Biochemist: The target is a KH domain-containing protein from Cyanophyceae: MPDYATLTRLLIEPLVEDPASLHIDLEATCGGGRIWVRVSFDNQDKGRVFGRGGRTLTAIRQILISSALMVGQRLNVEVHNPMARPDHPSRRGDWA

The starting nanobody, numbered sequentially along its chain, is: EVQLVESGGGLVQAGGSLRLSCVASGITVSKSIMAWYRQPPGNERDWVATIVRSYEVYADSVKGRFTVSRDNAKNTLYLQMNSLEPEDTATYYCWDLLREIWGQGTLVTVSS

Structural biologist: All structures and effects here come from a prediction model rather than measurement, and real binding may differ.

Biochemist: What does mutating the binder's Ile33 to Phe, in CDR1, do?

Structural biologist: The modelled interaction gets much weaker. Ile33 rests against the target's Leu11, and with Phe no reliable pose emerges. The ring may be too bulky there.

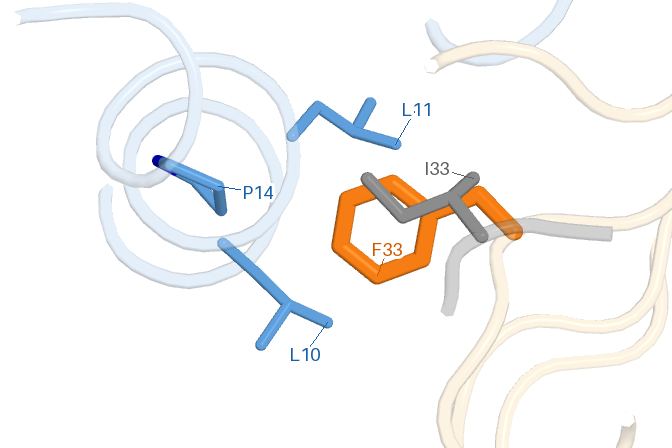
Ile33 to Phe near target Leu10, Leu11 and Pro14, with the old side chain gray, the new orange and target residues blue. In every panel, a dashed line is a polar contact in that particular model; some don't hold up in repeat predictions, and the text doesn't count them.

Biochemist: What about Ile33 to Ser, Tyr58 to Glu, Leu97 to Glu and Leu98 to Ile together?

Structural biologist: That variant is expected to be a far weaker binder, with no dependable pose. Polar groups replace Ile33 and Leu97, which cover the target's Leu11 and Leu15. That plausibly hurts, but no single mutation can be blamed.

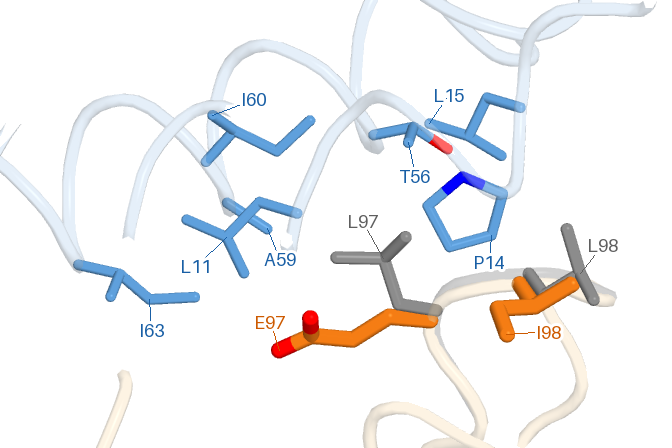
Leu97 to Glu and Leu98 to Ile, overlaid on the earlier pose, near target Leu11, Leu15 and Thr56.

Biochemist: And Val52 to Ile, in CDR2?

Structural biologist: The modelled interaction weakens. Val52 only grazes the target's Leu7, Leu10 and Leu11, yet adding one carbon leaves the placement uncertain. Those light contacts don't explain the loss.

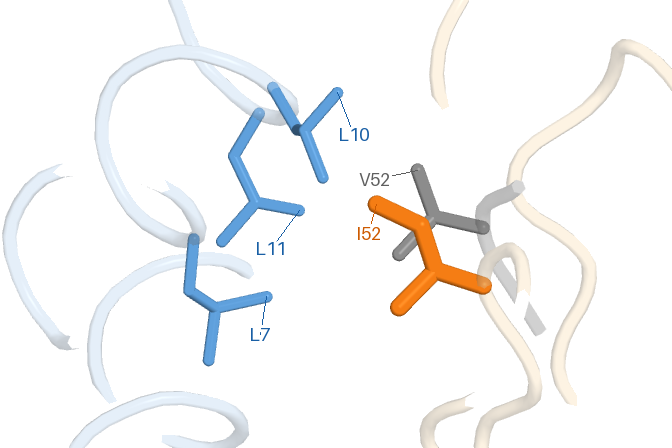
Val52 to Ile beside target Leu7, Leu10 and Leu11.

Biochemist: How does Val57 to Ala fare?

Structural biologist: We expect a weaker binder. Val57 lies against Ile63 and Ser66 on a target helix. Ala gives no trustworthy pose, probably because it is too small to cover them.

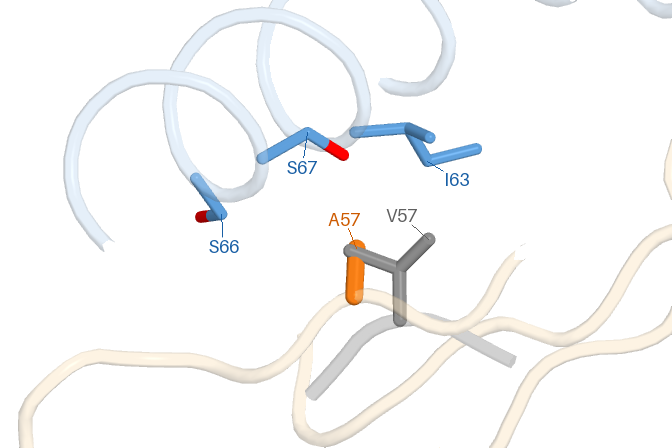
Val57 to Ala beside target Ile63, Ser66 and Ser67.

Biochemist: Suppose we combine Thr50 to Glu, Tyr55 to Phe, Val57 to Arg and Leu97 to Asn.

Structural biologist: The modelled interaction becomes far weaker, and the binder finds no clear position. Thr50 and Val57 both touch the target's Ile63, so charges there could be costly, though the mutations can't be separated.

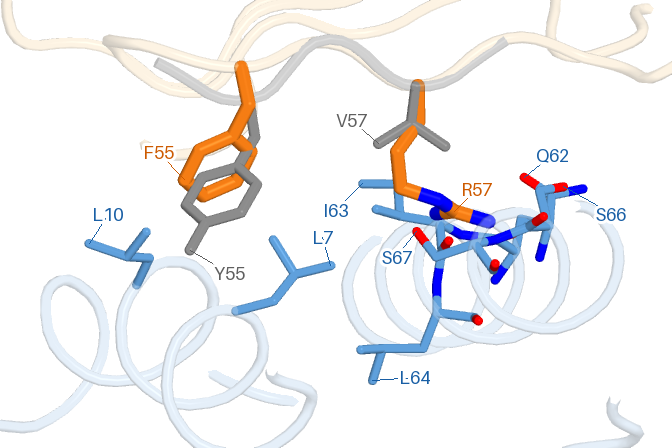
Val57 to Arg and Tyr55 to Phe, overlaid on the earlier pose, near target Leu7, Leu10, Ile63 and Ser66.

Biochemist: And Ile33 to Trp, Tyr55 to Ile, Val57 to Leu and Glu100 to Leu?

Structural biologist: A much weaker binder is expected, without a credible pose. Leu cannot make Glu100's hydrogen bonds to the target's Thr56 and Arg52 backbone, and Trp33 is even larger than Phe. Either could contribute, as could the other mutations.

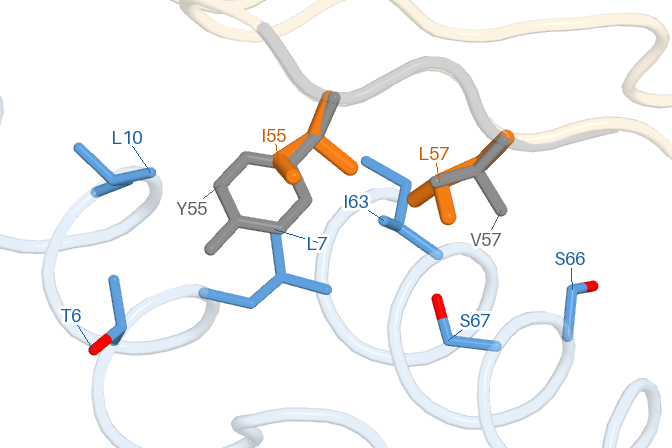
Val57 to Leu and Tyr55 to Ile, overlaid on the earlier pose, near target Leu7, Leu10 and Ile63.

Biochemist: What happens with Met34 to Leu, in CDR1?

Structural biologist: The modelled interaction gets much stronger, and this becomes the baseline. Neither residue steadily touches the target. Elsewhere, Val52 settles against the target's Leu7 and Leu11, and Tyr58 against its Met70, while Tyr55 loses target Thr6 and Glu100 its hydrogen bond to target Thr56. Position 34 usually points into a nanobody's core, so Leu may act by adjusting the loops.

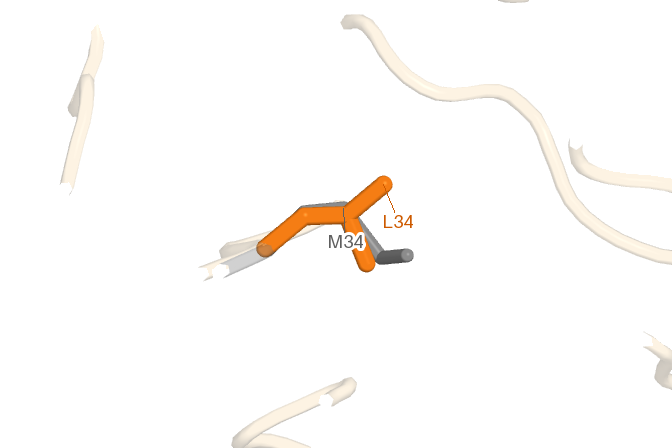
Met34 to Leu, with no target residue close enough to draw.

Biochemist: How about Leu98 to Val, in CDR3?

Structural biologist: It is expected to be a stronger binder, and becomes the baseline. Both residues meet the target's Pro14 and Leu15, while Tyr58 loses target Met70. The contacts don't explain the gain; perhaps the shorter side chain fits more easily.

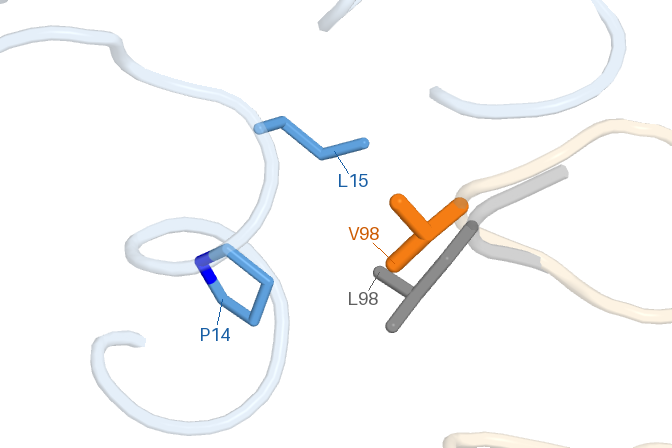
Leu98 to Val beside target Pro14 and Leu15.

Biochemist: What does Glu100 to Trp do?

Structural biologist: It greatly weakens the modelled interaction. Glu100 touches the target's Gly51 and hydrogen-bonds to its Arg52 backbone. Trp yields no reliable pose, suggesting that a large, uncharged ring suits this arginine-rich edge poorly.

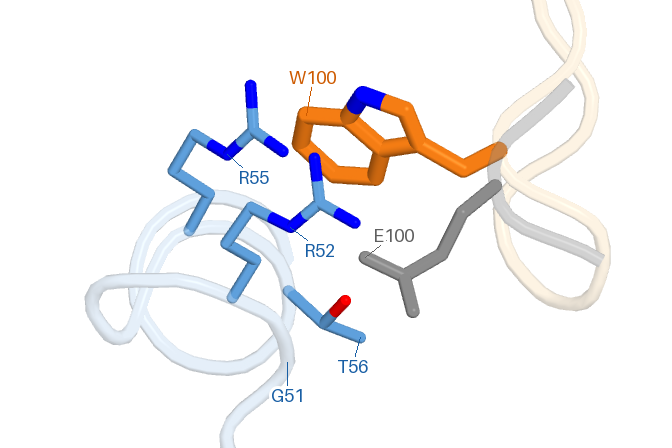
Glu100 to Trp near target Gly51, Arg52, Arg55 and Thr56.

Biochemist: And Tyr58 to Arg, Ala59 to Gly, Leu97 to Glu and Glu100 to Ser?

Structural biologist: Expect a far weaker binder, with its placement unresolved. Tyr58 and Ala59 only brush the target's Ser66. Putting a charge at 97, beside target Leu15, and removing one at 100 are likelier causes, but neither is isolated.

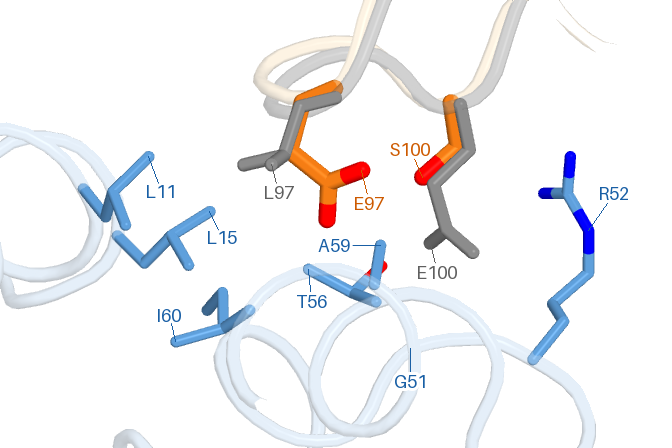
Leu97 to Glu and Glu100 to Ser, overlaid on the earlier pose, near target Leu15, Arg52 and Thr56.

Biochemist: What about the binder's Glu56 to Met?

Structural biologist: The modelled interaction is essentially unchanged, so the baseline stays. Glu56 skims the target's Met70, and its replacement makes no lasting contact. Val57 loses target Ser67 and Trp102 loses target Arg55, apparently at little cost.

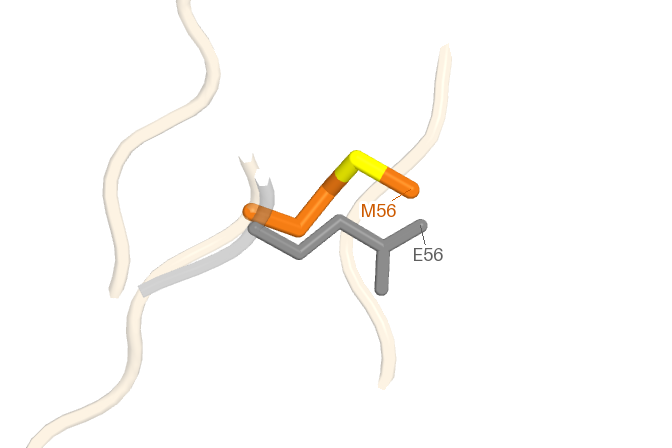
Glu56 to Met, with no target residue close enough to draw.

Biochemist: And Glu100 to Asp?

Structural biologist: It is expected to bind about equally well, and Glu stays. Asp exchanges the contacts with target Gly51 and Arg52 for a salt bridge to target Arg55, while Leu97 slips off target Leu15. The trade seems even.

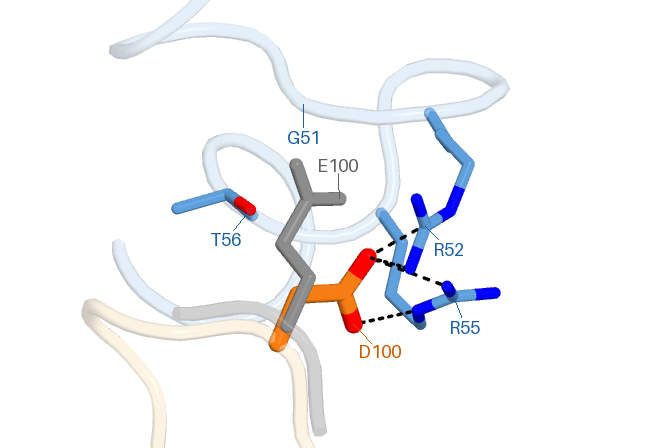
Glu100 to Asp near target Gly51, Arg52, Arg55 and Thr56.

Biochemist: How does Val57 to Ile compare?

Structural biologist: The modelled interaction holds steady, and so does the baseline. Ile keeps Val's contacts with the target's Ile63, Ser66 and Ser67 and also reaches its Leu7. Either branched side chain seems large enough.

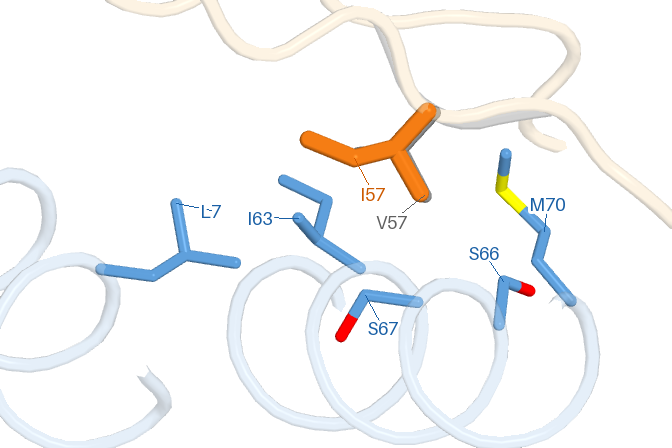
Val57 to Ile beside target Leu7, Ile63, Ser66 and Ser67.

Biochemist: What if Ser54 to Glu, Val57 to Ile, Tyr58 to Pro and Glu100 to Asp come together?

Structural biologist: The modelled interaction gets stronger, and all four enter the baseline. Pro58 makes a backbone hydrogen bond with the target's Ser66, which Tyr hardly reached. Ile57 again reaches target Leu7, Asp100 pairs with target Arg55, and Glu54 has no steady partner. The binder's Asp60 gains target Leu69, while Leu97 loses target Leu15 and Trp102 loses target Arg55. Since Ile57 and Asp100 are each neutral alone, Pro58, Glu54 or the combination may be responsible.

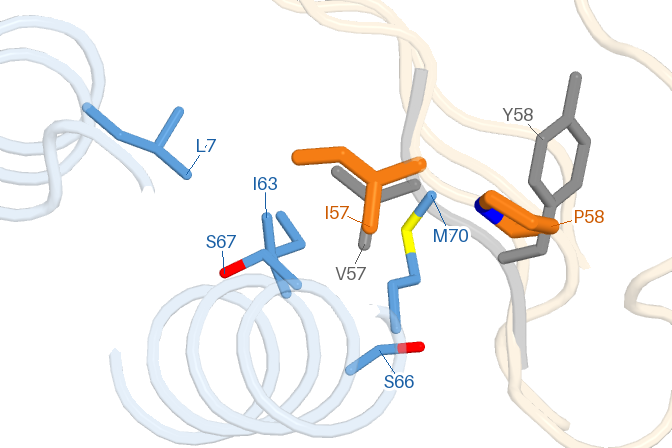
Val57 to Ile and Tyr58 to Pro near target Leu7, Ile63, Ser66, Ser67 and Met70.

Biochemist: What comes of Tyr55 to His?

Structural biologist: Predicted binding stays about level, and Tyr remains. Tyr covers the target's Leu7 and Leu10, His only Leu7. Val52 shifts from target Leu10 to Leu11, and Ile57 loses target Leu7 and Ser67. A smaller ring appears tolerable here.

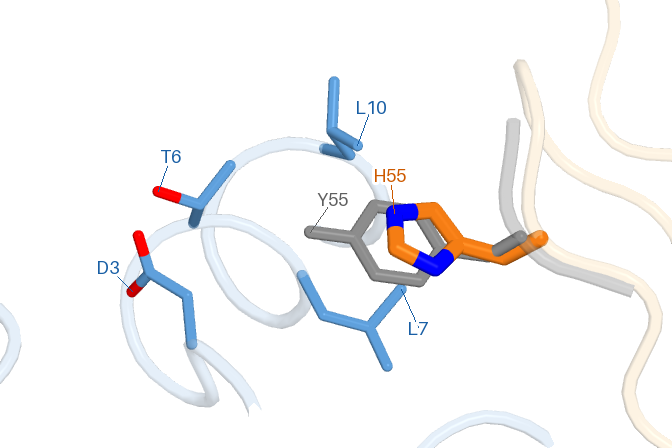
Tyr55 to His near target Asp3, Thr6, Leu7 and Leu10.

Biochemist: And Leu97 to Val?

Structural biologist: This variant is expected to be a weaker binder. Leu presses against the target's Thr56, which Val scarcely reaches, although Pro58 gains target Met70. Leucine's length seems to matter.

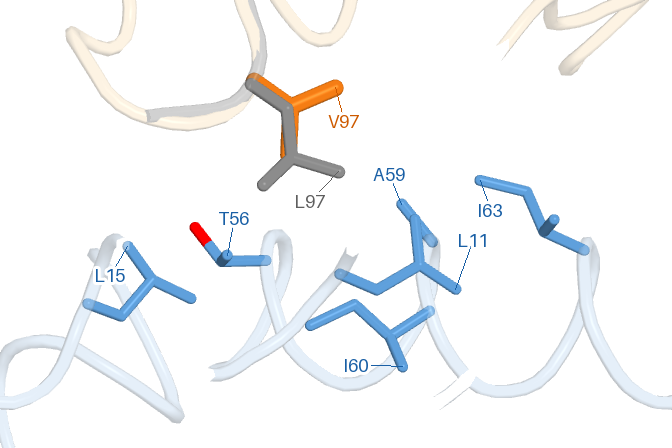
Leu97 to Val near target Leu15, Thr56, Ala59 and Ile60.

Biochemist: What about Asp100 to Tyr?

Structural biologist: The modelled interaction gets much weaker. Tyr lies against the target's Arg52 and Arg55, and Leu97 regains target Leu15, but the salt bridge is gone. Packing apparently cannot replace the negative charge.

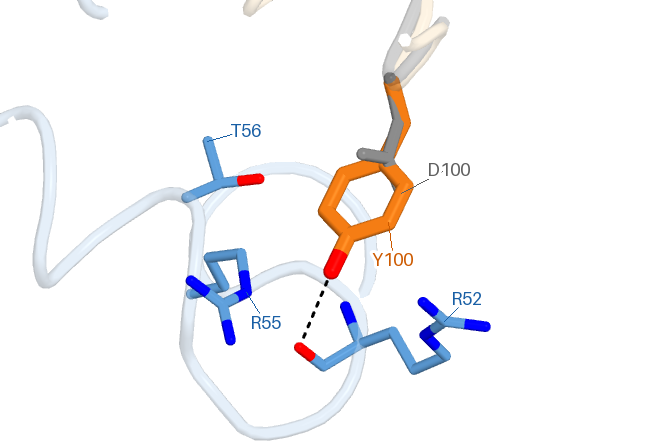
Asp100 to Tyr near target Arg52, Arg55 and Thr56.

Biochemist: Which design comes out best overall?

Structural biologist: The one carrying Leu34, Glu54, Ile57, Pro58, Val98 and Asp100. It has a confidently modelled interface and is expected to be a far stronger binder than the start: EVQLVESGGGLVQAGGSLRLSCVASGITVSKSILAWYRQPPGNERDWVATIVREYEIPADSVKGRFTVSRDNAKNTLYLQMNSLEPEDTATYYCWDLVRDIWGQGTLVTVSS

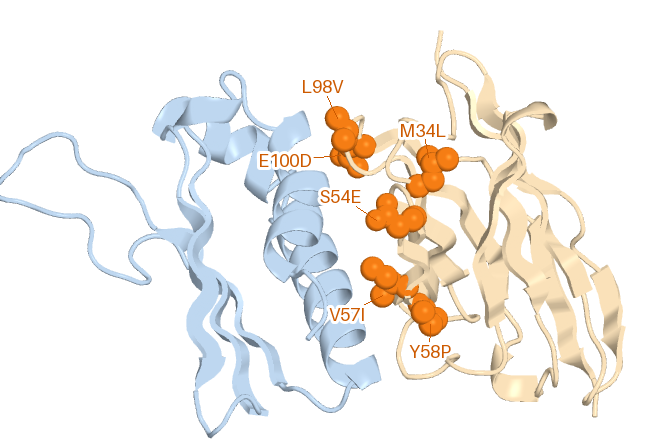
The final complex, with target pale blue, binder pale orange and side chains differing from the start as orange spheres.

Biochemist: So what does this target want from a binder?

Structural biologist: The predictions favor closely fitted, mostly nonpolar side chains over its helices. The binder's Ile33, Val52, Arg53 and Tyr55 cover the target's Leu7, Leu10 and Leu11, with His tolerated at 55. Trp47, Thr50 and Val or Ile at 57 cover target Ile63, while Pro58 hydrogen-bonds to target Ser66. In CDR3, Trp95 meets target Ala59, position 97 needs leucine's reach to target Thr56, and 98 prefers Val against target Pro14 and Leu15. Position 100 wants Glu or Asp near the target's arginines, and 34 favors Leu despite lying off the interface.

The predictions argue against more bulk at 33 or 52, trimming Val57 or Leu97, and aromatic rings at 100. Charges against the nonpolar patch also look unfavorable, though that evidence comes only from combined mutations.